# A minibinder against the antitoxin HicB

Target, the bacterial antitoxin HicB: MLAYKIQTTPDDNGTFLVTCPDLPEVTTYGEDGPSVLSNAVSAIEEAIAARIAEGAEIPTPALKAGDSVARLPALTAVKTLLYMALKAQGMSRAELARRLGWHREQVDRLFRLDHASRLDQLEAAFDALGRTLDVRVLEAA

Starting binder: DIEIGVKYGKKVKVYAKLKNKDGEKAYMFVTLKERSLVNEEEIEKTIEKLLKKALKVKEKYLN

The predicted pose of the binder on its target:
Amino acid sequence: MLAYKIQTTPDDNGTFLVTCPDLPEVTTYGEDGPSVLSNAVSAIEEAIAARIAEGAEIPTPALKAGDSVARLPALTAVKTLLYMALKAQGMSRAELARRLGWHREQVDRLFRLDHASRLDQLEAAFDALGRTLDVRVLEAA
Amino acid sequence: DIEIGVKYGKKVKVYAKLKNKDGEKAYMFVTLKERSLVNEEEIEKTIEKLLKKALKVKEKYLN
């Protein structure tokens, strides 16, 4: 599970400004609880995609008990975690491709958040990094 | 600088990407329904609302 803290602030016209302290470029709004969450998730996904395209760091969420959070969709979360693991190990995409026996383009697709990558390929990529993708189902909050 | 656009994925998203002269950025997204459920008028209205909000964000937070 990957989630980032969000902050909501009442704004004019009955809307709420939505920000994300860990991703300062996320600055959106919502009109109610559901739109705050959906708009925050979309803005966070775009911020992450842009950082990945630039080769930039993705911060680990700084969560505390009681924080309001935007949970990322599972595929986005897995791809983001894979990128963070690759960056943390200092491994190039070319080296990952060599370990997997894949063409570079197959690796690049793993890091495009809008590409519907196969779960078995994502698992193989984590294995190549010495990591295990662990899947859990939690009770709804 | 304000870039306004529409992204057609599983759901239609209307966005504004703001950038000031110092390189600070703000990403604003409004998520609508699936493409088949969204008409052009709804998108146009969303763009108008988003632009007004984006201008306020730019002045207040990115100035």

The site on HicB combined a strand (Thr27 to Tyr29), a helix face (Ser38 to Glu54) and an acidic patch at Asp11 and Asp12. The starting binder paired its third strand with the target strand and laid its own helix alongside. All structures and outcomes here were computed, and none was checked by experiment.

## The paired strands and their flanks

Round 1 made K13T, A26S and V57T. Binder Lys13 had bonded to target Ser42 and Glu45, Ala26 had grazed target Glu25 and Thr27, and Val57 had rested on that threonine. Predicted binding was reduced. No reliable pose emerged, leaving the cause open.

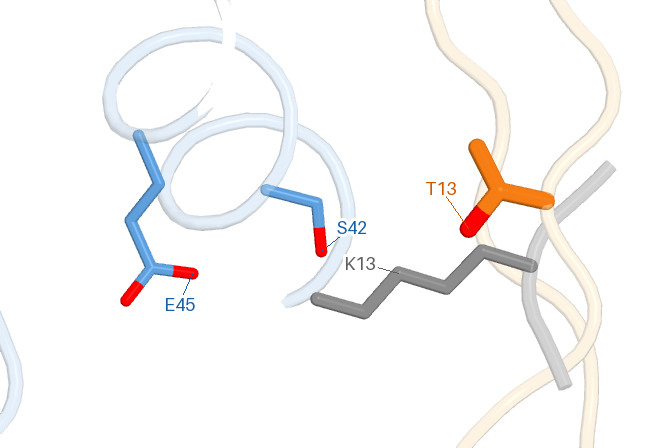
K13T beside target Ser42 and Glu45, with the old side chain gray, the new one orange and target residues blue. Only one of the repeated predictions is pictured each time, with dashes for its possible hydrogen bonds; the discussion ignores those that don't recur across predictions.

Round 2 combined K25A, Y27H and V57P. Binder Lys25 had paired with target Glu54, and Val57 had touched target Thr27. Binder Tyr27 had made backbone hydrogen bonds with target Glu25 and Thr27 while lying against Glu25, Glu46, Ala47 and Ala50. The variant was predicted to bind far worse than the start and could not be placed with confidence. Lost charge pairing, a smaller ring and a proline in the helix were all plausible causes.

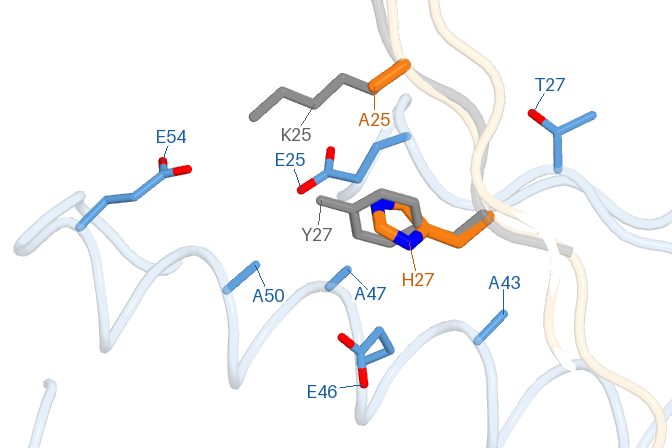
Y27H and K25A, laid onto the earlier pose, near target Glu25, Glu46, Ala50 and Glu54.

Round 3 tried Y27L, K56E and V57S, altering the same tyrosine and valine along with binder Lys56, the salt-bridge partner of target Asp12. A large predicted loss followed, again without a dependable pose. Glutamate may have been repelled by the acidic patch, and the other mutations may have weakened packing.

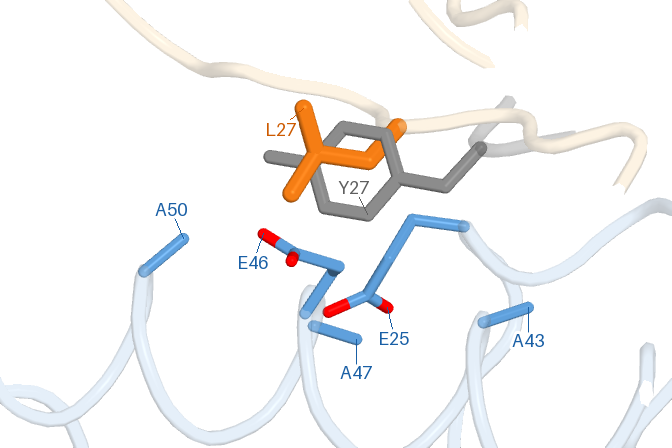
Y27L among target Glu25, Glu46, Ala47 and Ala50.

Round 4 made T31N alone. At the end of the binder's third strand, Thr31 had hydrogen-bonded to target Ser38, Asn39 and Ser42. The variant outperformed the start in silico and became the best design so far. Asn31 kept those bonds and added one to the side chain of target Ser38, although binder Lys13 lost its salt bridge to target Glu45. The longer amide, both donor and acceptor, probably suited this polar cluster.

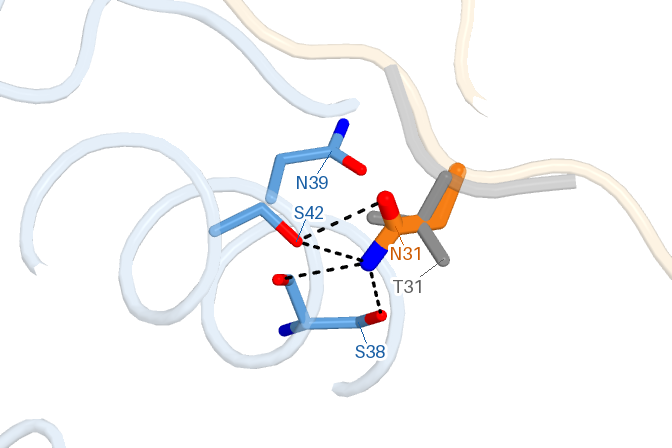
T31N beside target Ser38, Asn39 and Ser42.

## The binder's helix tip and central strand

Round 5 introduced Y61K near the end of the binder helix, where tyrosine had leaned on target Leu17. Predicted binding was essentially unchanged, and the mutation was not kept. Lys61 hydrogen-bonded to target Thr27, while binder Met28 and Leu50 gained packing on target Thr27 and Tyr29, respectively. The new contacts apparently just offset the lost one.

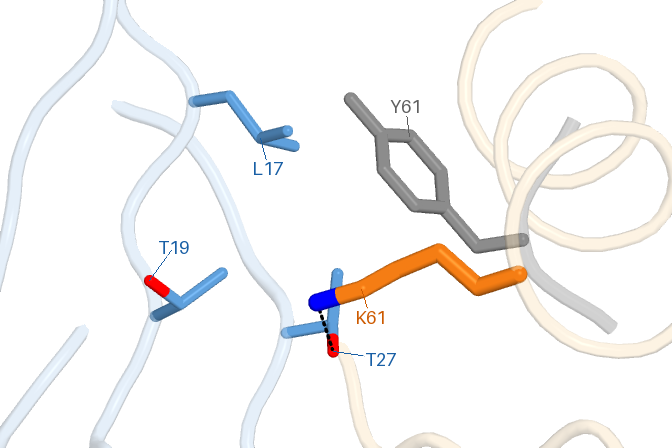
Y61K near target Leu17, Thr19 and Thr27.

Round 6 joined Y61K with F29V and T46A. Binder Phe29 had covered target Ser42, Ala43 and Glu46, whereas Thr46 in the binder helix had no lasting partner. Predicted binding improved, and all three were carried forward. Val29 kept the backbone bond to target Thr28 and the packing on Ser42 and Ala43, but left Glu46. Ala46 grazed target Tyr29, Lys61 bonded to target Pro24 and Thr27, and binder Asn31 gained a bond to target Asn39. Valine may have let the strand settle better, but its contribution was not isolated.

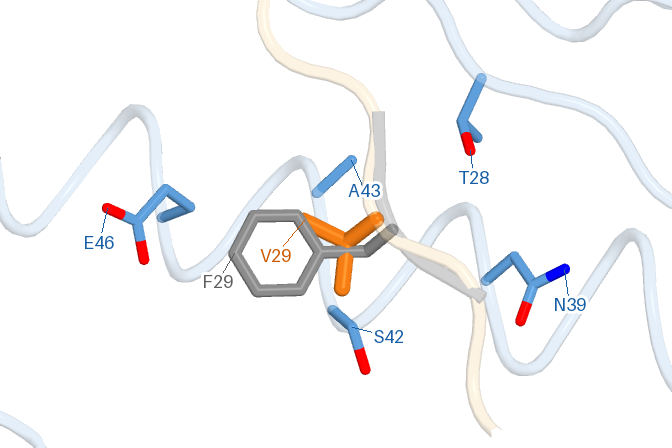
F29V facing target Thr28, Ser42, Ala43 and Glu46.

Round 7 added M28L to the reversions V29F and N31T. Binder Met28 had lain across target Thr27, Thr28 and Tyr29, while the valine and asparagine had engaged the target helix. The variant fell far short of the best design so far in silico. Leu28 kept the same partners and Phe29 regained target Glu46, but Thr31 made fewer hydrogen bonds. The extra packing seemingly could not replace that polar network.

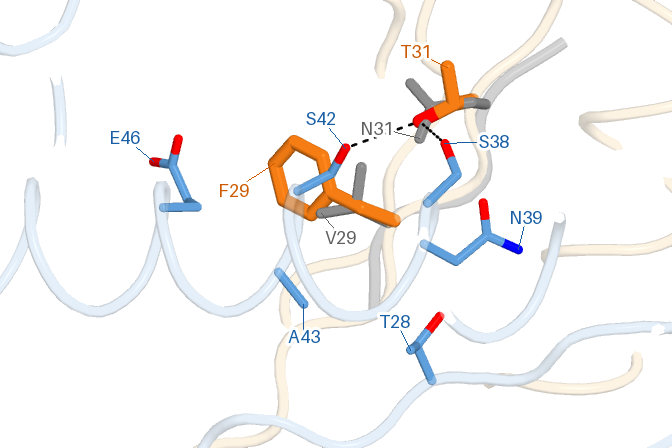
V29F and N31T against target Ser38, Asn39, Ser42 and Glu46.

Round 8 made M28G, V30A and V57L. All three binder residues had touched the target strand, Val30 at Tyr29 and Val57 at Thr27. This design was predicted to bind worse. Ala30 and Leu57 kept their partners, but Gly28 exchanged side-chain packing for a backbone bond to target Thr27, which lost its bond to binder Lys61. Less nonpolar surface and a more flexible strand were likely contributors.

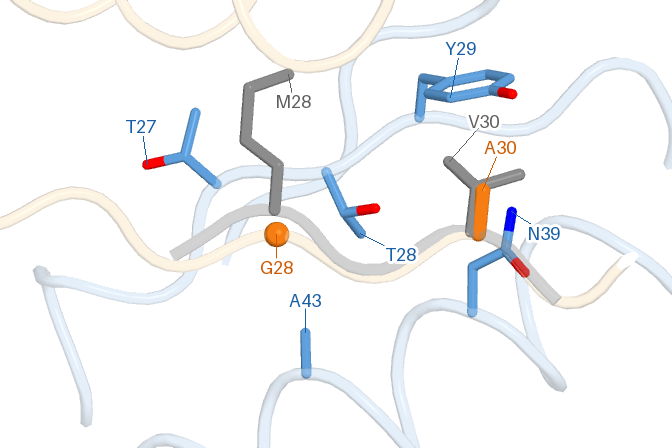
M28G and V30A over target Thr27, Thr28 and Tyr29.

## The rim and the binder's loop

Round 9 tested K25R at the salt bridge to target Glu54. The prediction stayed about level, so lysine remained. Arginine formed the same bridge, suggesting that either positive side chain served.

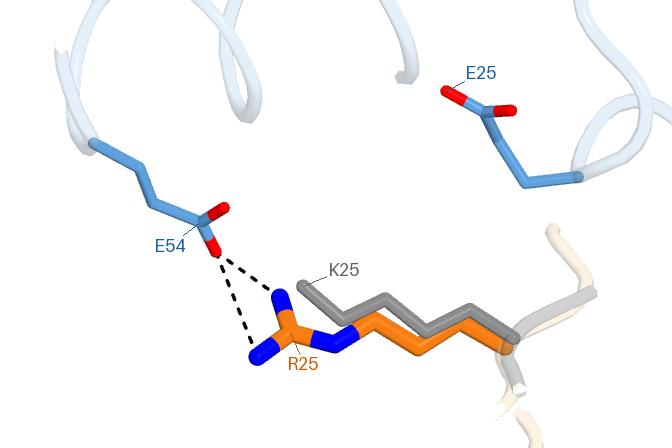
K25R near target Glu25 and Glu54.

Round 10 made S36D and N39S in the binder's loop and K58Y in its helix, all at positions without steady target contact. The result was a predicted gain, and this became the best design so far. The new residues made no steady contact either, so the interface contacts did not explain it.

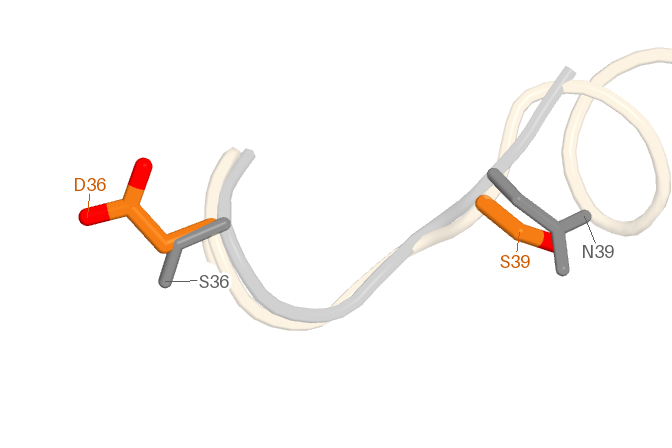
S36D and N39S, with no target residue close enough to draw.

## Around the target's helix and Tyr29

Round 11 applied V29F, N31T and S39N. Binder Val29 had sat on target Ser42 and Ala43, Asn31 had bonded to the target's polar cluster, and binder Ser39 had no steady partner. Predicted binding was reduced. Phe29 reached target Glu46, but Thr31 retained only a bond to target Ser38 and its backbone bond to target Asn39. The thinner network again offered a likely reason.

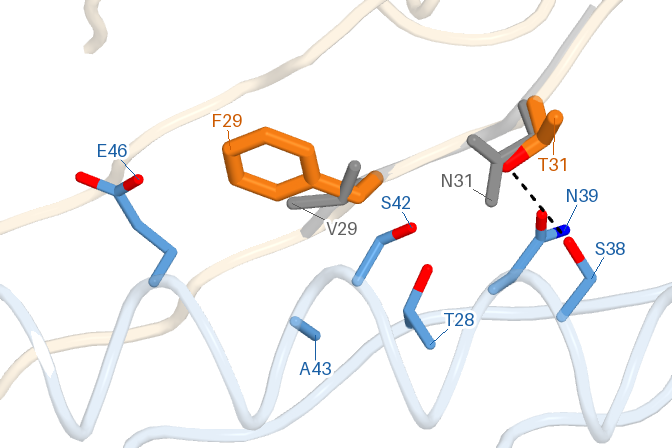
V29F and N31T beside target Ser38, Asn39, Ser42 and Ala43.

Round 12 changed only that valine, with V29A. The variant underperformed in silico. Alanine still touched target Ser42 and Ala43, but binder Asn31 lost its side-chain bond to target Asn39. Valine's branched side chain probably filled the space better and steadied the strand for the nearby asparagine.

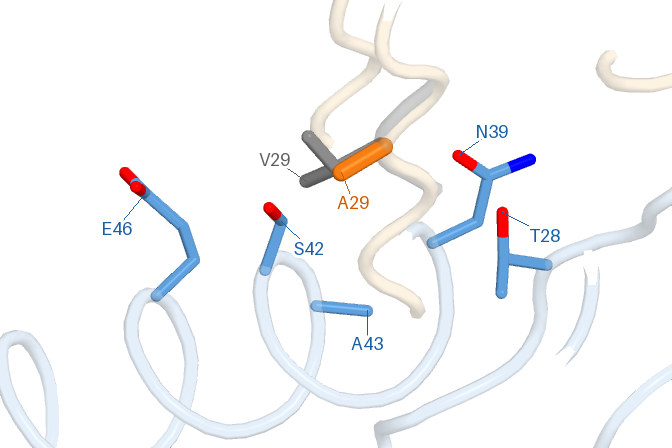
V29A near target Thr28, Asn39, Ser42 and Ala43.

Round 13 made K49N in the binder helix, where lysine had contacted target Tyr29 and formed a salt bridge with target Glu31. Predicted binding was about the same, and Lys49 stayed. Asparagine lost the bridge and only brushed the tyrosine, implying that these contacts contributed little.

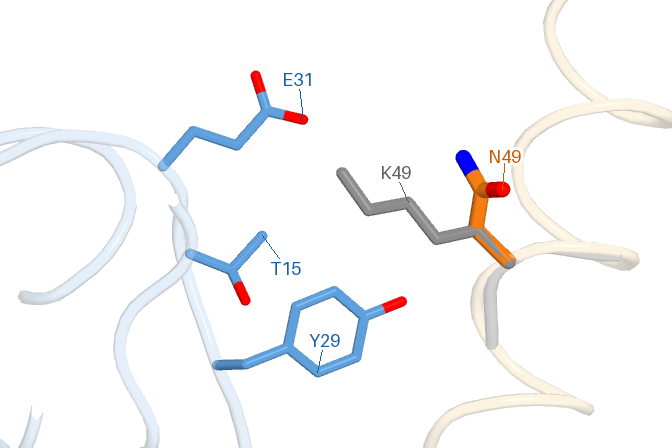
K49N near target Thr15, Tyr29 and Glu31.

Round 14 repeated M28L, V29F and N31T on the round 10 design, replacing residues that had gripped the target's strand and helix. The predicted loss was large. Leu28 no longer reached target Thr27, and Thr31 lacked the side-chain bond to target Asn39 and the bond to the Ser38 backbone. The steeper drop than in round 11 suggested an added cost from leucine, although those variants also differed at binder position 39.

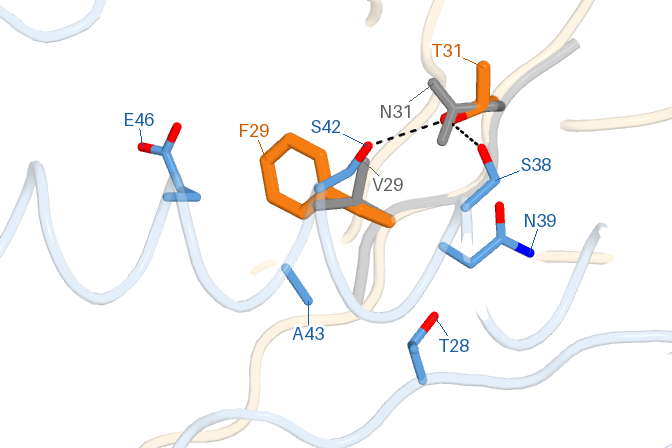
V29F and N31T with target Thr28, Ser38, Asn39 and Ser42.

Round 15 brought in K25Y, M28F and V29F. The old binder residues had met target Glu54, the target strand, and target Ser42 and Ala43, respectively. Predicted binding was sharply reduced, with no trustworthy pose. The added rings may have crowded the interface, and tyrosine could not supply the salt bridge.

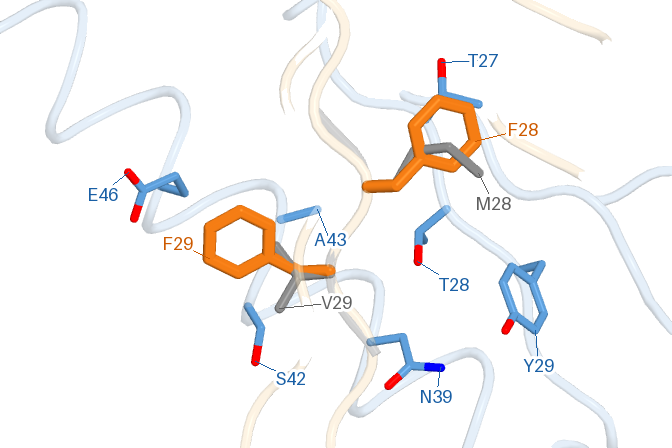
V29F and M28F near target Thr27, Tyr29, Ser42 and Ala43.

Round 16 combined Y27F, N31K and K53L. Binder Tyr27 and Asn31 had held opposite ends of the target helix face, and Lys53 had paired with target Asp11 and Asp12 while contacting Thr15 and Tyr29. The variant was predicted to bind far worse. Phe27 preserved the tyrosine's contacts, but Lys31 lost several hydrogen bonds and Leu53 merely rested on target Thr28 and Tyr29. The polar losses at these two positions were therefore the likelier cause.

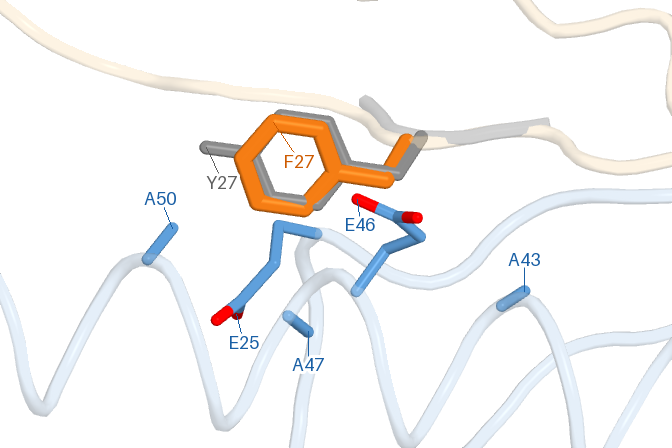
Y27F among target Glu25, Glu46, Ala47 and Ala50.

Round 17 made M28F, V29F and N31T, replacing the methionine on the target strand and the valine and asparagine on the target helix. It underperformed heavily in silico. No credible pose was found, so crowding and lost hydrogen bonds remained conjectures.

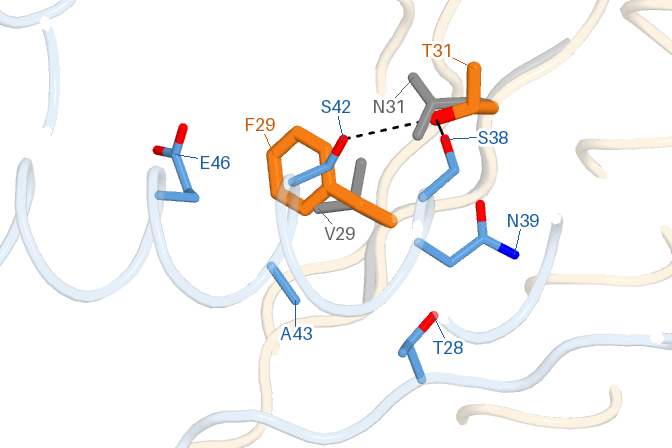
V29F and N31T near target Ser38, Asn39, Ser42 and Glu46.

## The whole interface

The best design overall came from round 10: DIEIGVKYGKKVKVYAKLKNKDGEKAYMVVNLKERDLVSEEEIEKAIEKLLKKALKVYEKKLN

It carried F29V, T31N, S36D, N39S, T46A, K58Y and Y61K, had a confidently modelled interface, and was predicted to bind far better than the start.

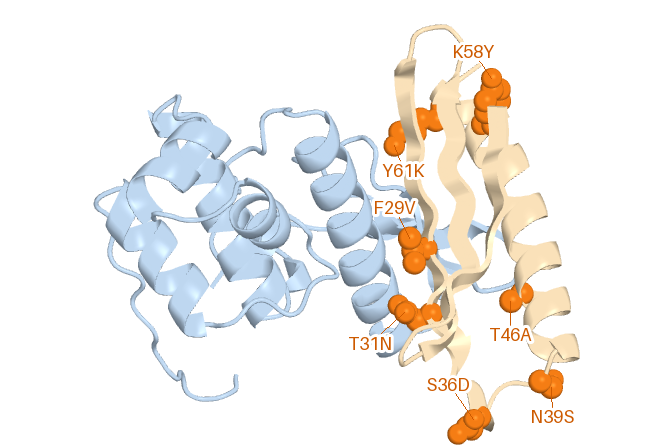
The final complex, with the target pale blue, the binder pale orange and side chains that differ from the start as orange spheres.

The predictions favored a binder strand paired with the target's, carrying an aromatic ring at position 27 against the target helix, methionine at 28 across the target strand, and valines at 29 and 30. Asparagine at 31 suited target Ser38, Asn39 and Ser42. Single mutations supported asparagine over threonine at 31 and valine over alanine at 29, while the other preferences were inferred from combinations.

Around this core, the favored design set positive residues against target acids: position 25 against Glu54, and 53 and 56 against the Asp11 and Asp12 patch. Binder positions 49 and 61 tolerated the substitutions tried. The predictions argued against combinations that put phenylalanine at 28 or 29, glycine at 28, or proline or small polar residues at 57, or that removed the positive charges facing those acids.